# A nanobody against an archaeal phosphoesterase

Our target, a phosphoesterase from unclassified Theionarchaea: MLIGIIADTHDRLRVVEKALSLFKEKDITTVLHAGDFISPFVIPLFKDFHMYGTFGNNDGEKKGLLTKCNDIKATIQEYFCEVHLDNVDIAVTHGHIPSLLELLVNSHLYHVVVTGHTHSPEIKEGNPTMINPGECCGYLSSRCTVAIFDTQKRKGEIIEVI

Our starting nanobody: QVQLVETGGGLVQTGGSLRLSCKASGRTSSIYIMGWFRQAPGKERDFVAKIDQFGVSTTYADSVKGRFTISRDNASNMVYLLMNNLKPEDTAVYYCAAGSELLFLRKPPPAFDYWGQGTQVTVSS

Predicted complex (target, then binder):
């Protein structure tokens, strides 16, 4: 299956809408969000997706975010989340806690580790494959990016939203 | 506030198949994760399988991988365990479980808030 990967949305709702439309065009229903949402207003946009997420360092309204997630059955975990899809073990963490990221990578429990935080898109194939979708918001890099991951091919791709 | 009722247990021969069903009722909107556990006489309750709120992310005990399939129907509040190629060591009381906590690959049984009464599965030689 194809999985959507998004991070660092920073309340830029119109760009998030465009990113999610790109995912719908590709028949993507599962989305991993690597953190920095920031406000609860972004969560309803994910109502048509199966969203798994983790908090970033700028996610201050955690109670509001979790309340909105309950409305759509989406999930956000404090430090990292784990997903098992098509025999692929995936960890999602924002990446702002370097010792946690290092432990997840060196555990060798995961085929893929998804991060955000740097606002810089990167795919580094390996054991695990490392995927950073870049920033969806585009505020720091002037690029609005997301990623897709193919669980059958075990390949990722960075996609420009705008 | 959540009740879980298992059905589909029984006696089956080695190599046979059974499908367990679990209906959740009551205040089911707070349920995120559902799963199956089993307990043989004189043993601890062992994890079998769990499934997330979307029916997409699944986890299995190594002893049942490739033989057992967990599935979920959120419209009917049902979770299923299809058990193929049954072995005598699969004989146990099977328990349905549900929880409001998120899926963790290694979380022990206390992560589940609600439990069914159990249904007996007996696999004969």
């Amino acid at each position: 299956m194809l999985i959507g990967i998004i991070a660092d949305t920073h309340d830029r709702l119109r760009v998030v809408e465009k990113a999610l439309s790109l995912f719908k065009e590709k028949d993507i229903t599962t989305v991993l969000h690597a953190g920095d949402f920031i406000s609860p207003f972004v969560i309803p946009l994910f109502k048509d997706f199966h969203m798994y997420g983790t908090f970033g360092n700028n996610d201050g309204e955690k109670k509001g975010l979790l309340t909105k997630c309950n409305d759509i059955k989406a999930t956000i975990q404090e430090y990292f989340c784990e997903v098992h899809l098509d025999n692929v073990d995936i960890a999602v963490t924002h990446g702002h806690i370097p010792s946690l990221l290092e432990l997840l990578v060196n555990s060798h429990l995961y085929h893929v580790v998804v991060t955000g935080h740097t606002h810089s898109p990167e795919i580094k194939e390996g054991n695990p494959t490392m995927i950073n979708p870049g920033e969806c918001c585009g505020y720091l890099s002037s690029r609005c990016t997301v990623a897709i991951f193919d669980t059958q091919k075990r390949k990722g791709e960075i996609i420009e939203v705008i | 506030q959540v009740q879980l009722v298992e059905t589909g247990g029984g006696l089956v021969q080695t190599g046979g198949s059974l499908r367990l069903s679990c209906k959740a009722s009551g205040r089911t909107s707070s349920i995120y994760i559902m799963g199956w556990f089993r307990q043989a006489p004189g043993k601890e309750r062992d994890f079998v399988a769990k499934i997330d709120q979307f029916g997409v992310s699944t986890t299995y005990a190594d002893s049942v991988k490739g033989r057992f399939t967990i599935s979920r129907d959120n419209a009917s509040n049902m979770v299923y365990l299809l058990m193929n190629n049954l072995k005598p060591e699969d004989t146990a009381v099977y328990y349905c479980a549900a929880g409001s906590e998120l899926l963790f690959l290694r979380k022990p049984p206390p992560a589940f808030d609600y439990w069914g009464q159990g249904t007996q599965v007996t696999v004969s030689s």

The site lay mostly on the target's strands, around Y52, T75 and E82 to H84, with K73 in an adjoining loop. All three of the nanobody's binding loops, CDR1 to CDR3, reached it. Every structure and outcome here was computed, and none was measured in the lab.

Numbering runs sequentially along each chain rather than by an antibody scheme. Swaps always refer to the binder, and each round was compared with the baseline, the best design up to then.

## CDR2 and its neighbouring loops

Round 1 made Q53H + S57M in CDR2. Q53 had rested against target K73 and hydrogen-bonded to its backbone, while S57 had bonded to the backbone of target H84. Predicted binding was stronger, and both swaps were kept. H53 preserved the K73 contacts, and M57 traded its bond for packing against target Y52, V83 and H84. That patch plausibly suited a long, nonpolar side chain.

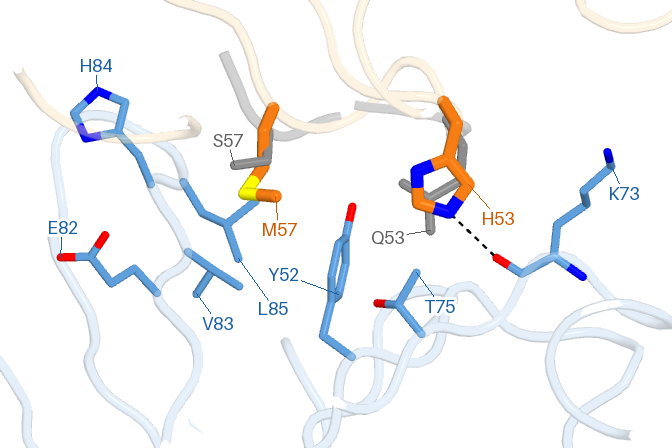
S57M and Q53H near target Y52, K73, V83 and H84, with old side chains gray, new ones orange and target residues blue. The close-ups each come from a single predicted structure, whose polar contacts are dashed; the text follows the consensus of the predictions, so the two can differ.

Round 2 brought Y32L + T59L + E101I + L102M, across all three loops. Y32 had bonded to target N70 and, like L102, touched target T75; T59 and E101 had no consistent partner. The predicted gain was large, and all four entered the baseline. L32 kept T75, L59 reached target H84, and I101 grazed target Q77. M102 settled against target Y52 and C81, its backbone bonding to Q77 and to the backbone of target E82. Better seating of CDR3 may explain the gain, though no swap was isolated.

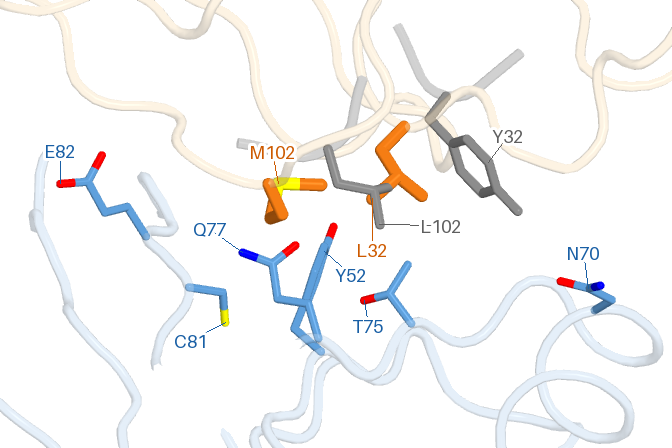
L102M and Y32L near target Y52, N70, T75, C81 and E82.

## CDR3 along the target's E82 strand

Round 3 tried F54L + I101L + L103Y + L105I. F54 had lain against target H50, Y52 and K73, I101 near Q77, L103 against F80 and E82, and L105 against E82, D89 and Y110. Predicted binding was essentially unchanged, so the baseline stood. L54 lost target Y52, I105 added target H84, and the other two kept their partners. These swaps were probably either mild or mutually offsetting.

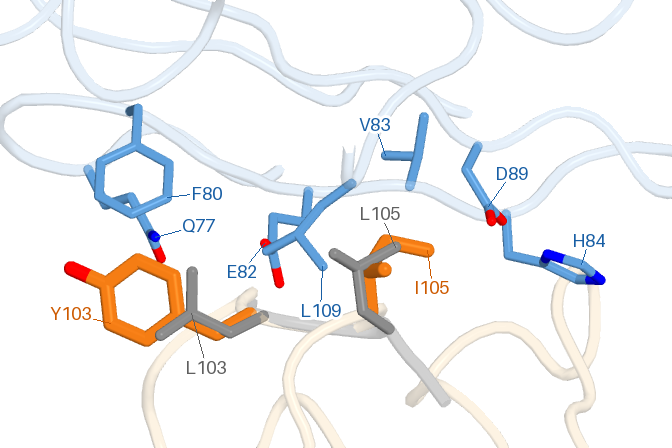
L105I and L103Y near target F80, E82, H84 and D89.

Round 4, K107R + P109A, changed CDR3 residues with no lasting hold on the target. The prediction stayed level, and neither was adopted. The replacements found no partners either, which likely explains the indifference.

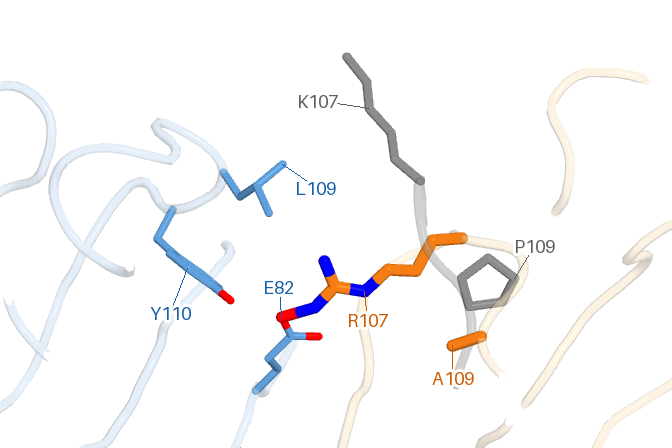
K107R and P109A with target E82, L109 and Y110.

## The faces around target H50, T75 and F80

Round 5 paired V56Y + L103D. V56 had touched target H50, and L103 had covered target F80 and E82. A large predicted loss followed. The variant could not be placed reliably, so contacts offer no explanation. An aspartate beside E82 might be repelled, or the tyrosine might be too bulky.

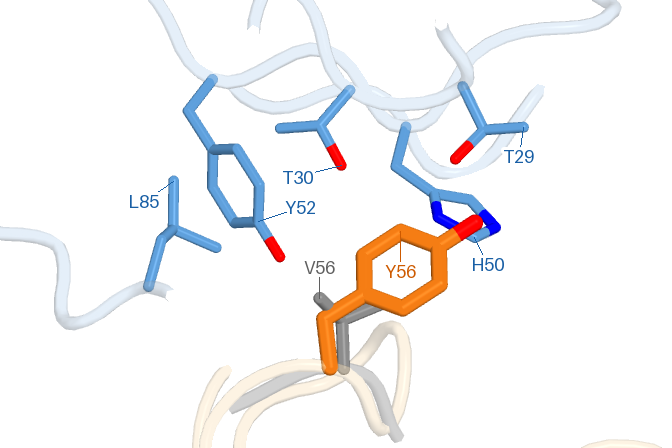
V56Y near target T30, H50 and L85, with the variant laid onto the earlier design's pose.

Round 6 was M57S + P109A. M57 by now spanned target Y52, V83, H84 and L85, while P109 had no partner. Predicted binding was weaker. Serine recovered its bond to the H84 backbone but gave up the packing. Since P109A had appeared harmless in round 4, the methionine's nonpolar reach was probably worth more than that bond.

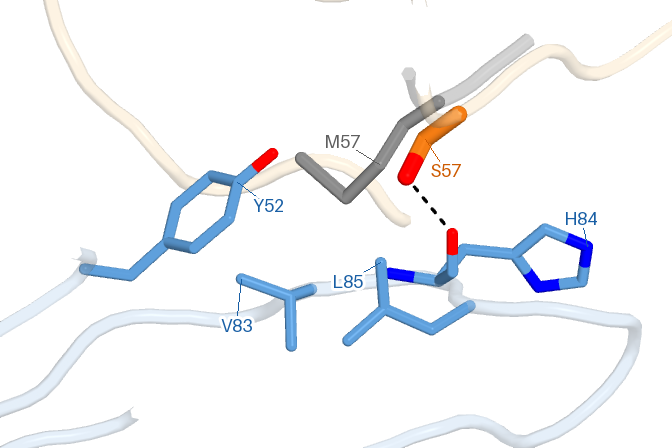
M57S beside target Y52, V83, H84 and L85.

Round 7 took us to CDR1 with S29D + L32D. S29 had skimmed target N70, and L32 had leaned on target T75. Predicted binding was much weaker. D29 found no partner, D32 hardly reached T75, and binder M57 and M102 each lost some packing. Charges near an interface are costly to strip of water, and these apparently earned nothing in return.

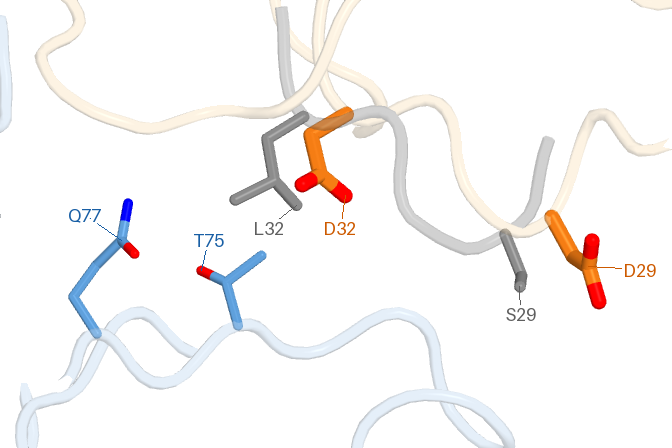
L32D and S29D with target T75 and Q77.

Round 8 combined S29Y + V56L + T58S + L103K. S29 and T58 had only brushed target N70 and H84, respectively; V56 had met H50, and L103 had met F80 and E82. The result was a large predicted loss, with no dependable pose to interpret. As in round 5, position 56 grew and 103 became charged, so either could have been responsible.

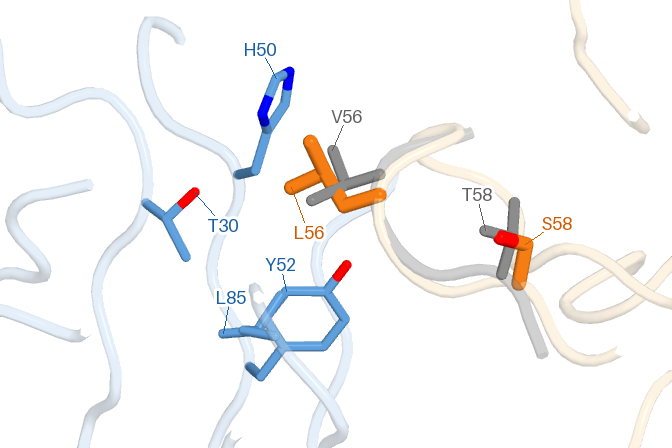
V56L and T58S near target T30, H50, Y52 and L85.

## The rim and the aromatic contacts

Round 9 introduced S29T + P110D. S29 had been in glancing contact with target N70, and binder P110 had no regular partner. This gave a predicted gain, and both swaps joined the baseline. T29 still only skimmed N70, and D110 stayed unengaged, so the contacts do not explain it. A change in loop shape is one possibility.

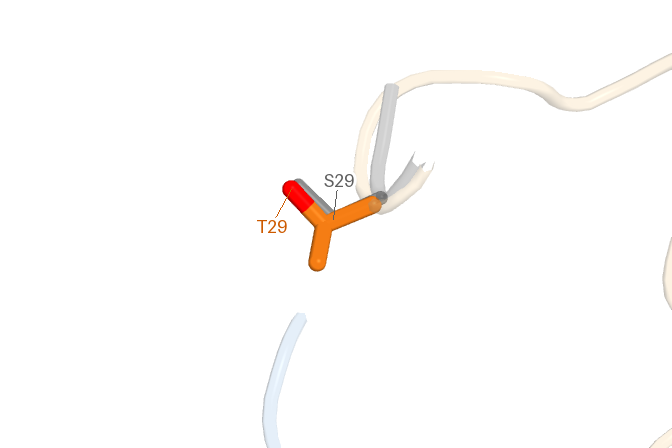
S29T, with no target residue close enough to be drawn.

Round 10 tested F54Y + L103G. F54 had sat among target H50, Y52 and K73, and L103 against F80 and E82. Predicted binding came out far weaker. Y54 kept its packing and added bonds to the backbones of target M51 and K73. But G103 lost F80, and neighbouring M102 lost C81 and its bonds to Q77 and E82. The flexible glycine may have loosened CDR3, though the tyrosine cannot be cleared.

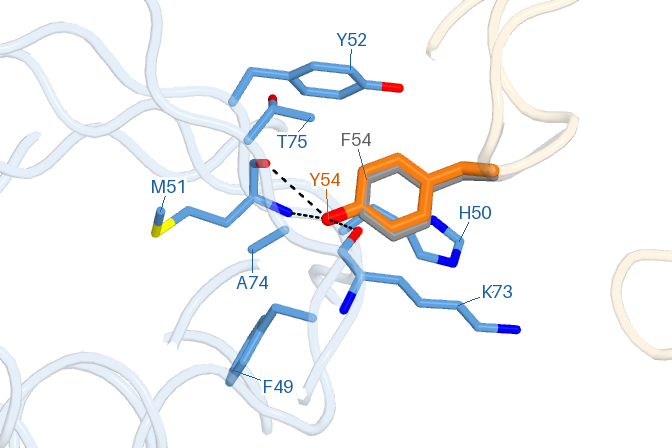
F54Y among target H50, M51, Y52 and K73.

Round 11 made L103F + L105I, where the leucines had shared target E82, with L103 also touching F80 and L105 touching D89 and Y110. There was a predicted loss. Yet F103 added target C81 and I105 added target V83, so lost contacts do not account for it. Similar swaps had passed within round 3's combination, suggesting that shape and context mattered.

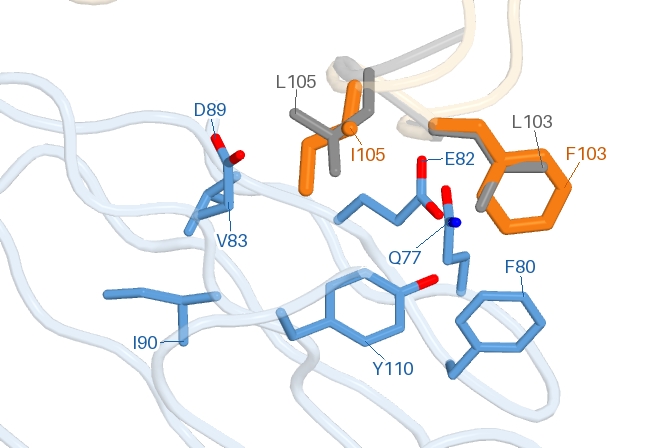
L105I and L103F near target F80, E82, V83, D89 and Y110.

## Around target Y52

Round 12 was D52V + M57I. Binder D52 had hydrogen-bonded to target Y52, and M57 had stretched from that ring to target L85. The predicted loss was large, and the pose uncertain. Valine cannot make the side-chain bond, and isoleucine is shorter and stiffer than methionine; either might have mattered.

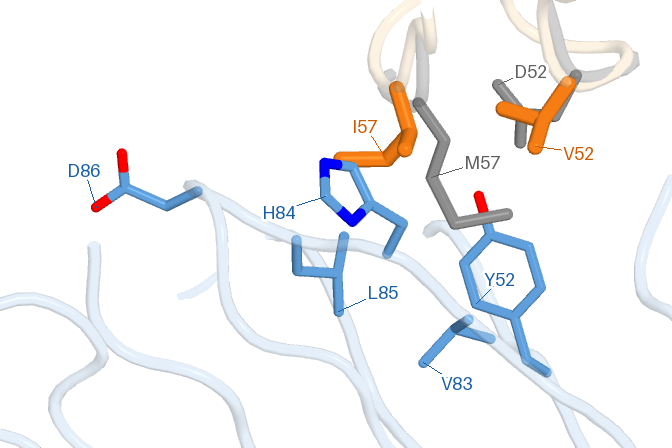
M57I and D52V near target Y52, V83, H84 and L85, with the variant laid onto the earlier design's pose.

Round 13 tried I101S + M102I. I101 had grazed target Q77, while M102 had touched Y52 and C81 and bonded through its backbone to Q77 and E82. Predicted binding was far weaker. S101 lost touch, I102 kept only target Y52, and binder F104 lost its backbone pairing with E82. Isoleucine branches close to the backbone and may have disturbed the loop's alignment.

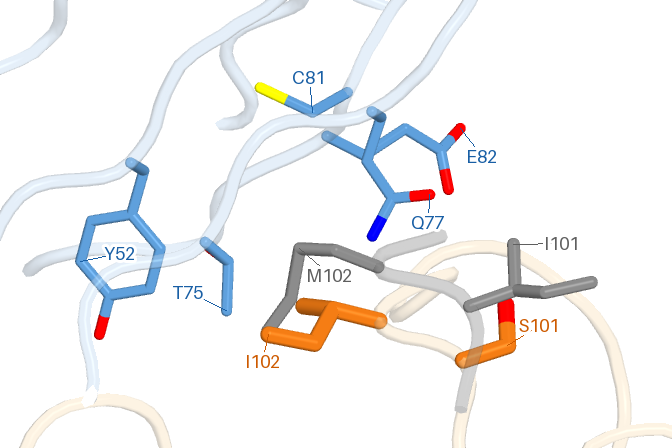
M102I and I101S near target Y52, Q77, C81 and E82.

Round 14, D52Y + I101T, replaced the aspartate bonded to target Y52 and the isoleucine near target Q77. A large predicted loss resulted. No trustworthy pose emerged, but a bulky ring might not fit where the short aspartate had.

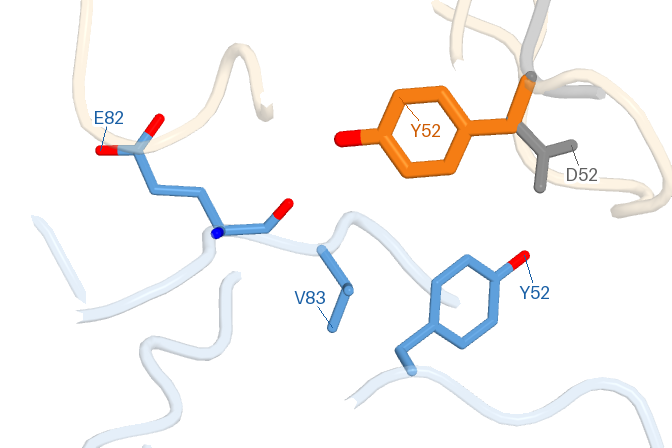
D52Y near target Y52, E82 and V83, with the variant laid onto the earlier design's pose.

Round 15 joined D52L + H53E. D52 had bonded to target Y52; H53 had touched target K73 and T75 and bonded to the K73 backbone. Predicted binding was much weaker, with no reliable placement. Leucine would forfeit the Y52 bond, and any attraction between glutamate and K73 apparently failed to compensate.

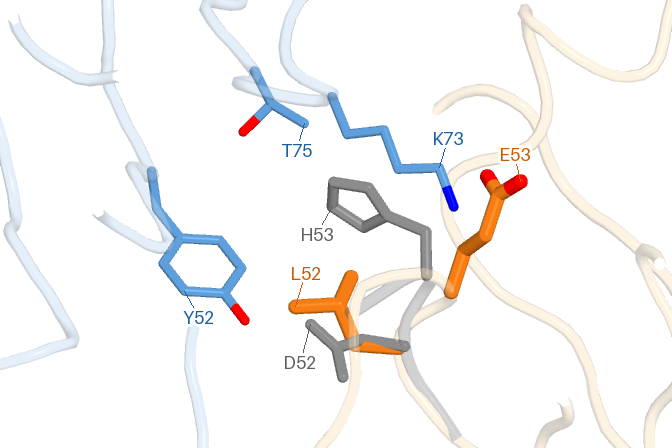
H53E and D52L near target Y52, K73 and T75, with the variant laid onto the earlier design's pose.

## CDR2 and CDR3 together

Round 16 made D52M + L59Q + L103Y + F104Q. D52 had bonded to target Y52, L59 and F104 had touched H84, L103 had covered F80 and E82, and F104 had paired backbones with E82. The predicted loss was large, and the pose again unresolved. Losing the aspartate's bond or making the cover over H84 polar could each have contributed.

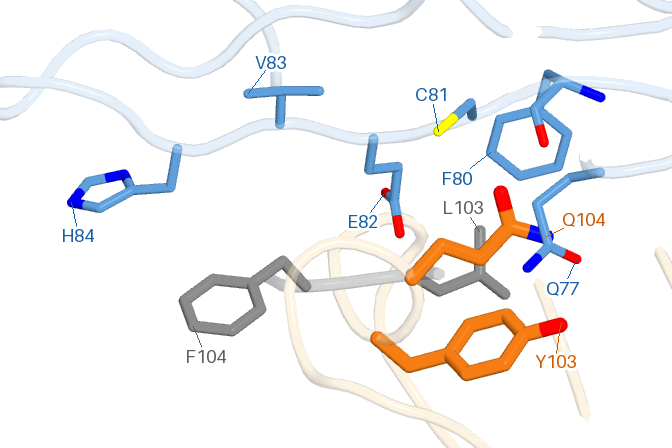
L103Y and F104Q near target F80, E82 and H84.

Round 17 brought F54L + M102L + F104L + R106W. F54 had touched target H50, Y52 and K73, M102 had touched Y52 and C81, and F104 had touched H84. M102 and F104 had paired backbones with target E82, and R106 had formed a salt bridge to it. Predicted binding was far weaker. Both pairings and the bridge vanished, though L104 still bonded to E82 and W106 reached target L109. With F54L tolerated in round 3, the CDR3 swaps were the likelier cause.

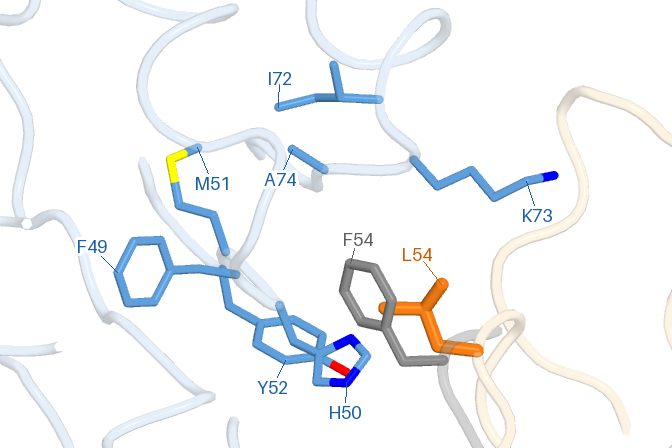
F54L among target H50, Y52 and K73.

## What this target wants

The best design came from round 9, carrying S29T + Y32L + Q53H + S57M + T59L + E101I + L102M + P110D. Its modelled interface was confident, and its predicted binding far stronger than the starting design's.

Its sequence: QVQLVETGGGLVQTGGSLRLSCKASGRTTSILIMGWFRQAPGKERDFVAKIDHFGVMTLYADSVKGRFTISRDNASNMVYLLMNNLKPEDTAVYYCAAGSIMLFLRKPPDAFDYWGQGTQVTVSS

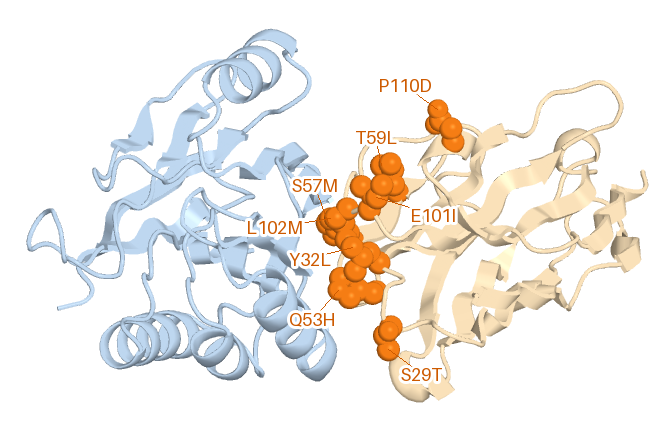
The whole final complex, target pale blue and binder pale orange, with side chains that differ from the start as orange spheres.

Because swaps came in groups, these preferences remain inferences. In CDR2, the predictions favored a short hydrogen-bonding aspartate at 52, facing target Y52; every variant lacking it fared far worse. They also favored histidine at 53 by target K73, a nonpolar residue at 54, compact valine at 56, long, flexible methionine at 57 across target Y52 and V83 to L85, and leucine at 59 against target H84.

In CDR3, they favored a loop aligned with target E82: M102 and F104 pairing with its backbone, L103 covering target F80, L105 alongside, and R106 supplying the salt bridge. In CDR1, leucine at 32 suited target T75.

The predictions argued against charge or glycine at binder position 103, aspartates at 29 and 32, extra bulk at 56, and isoleucine at 57 or 102. Added contacts alone did not assure a predicted gain.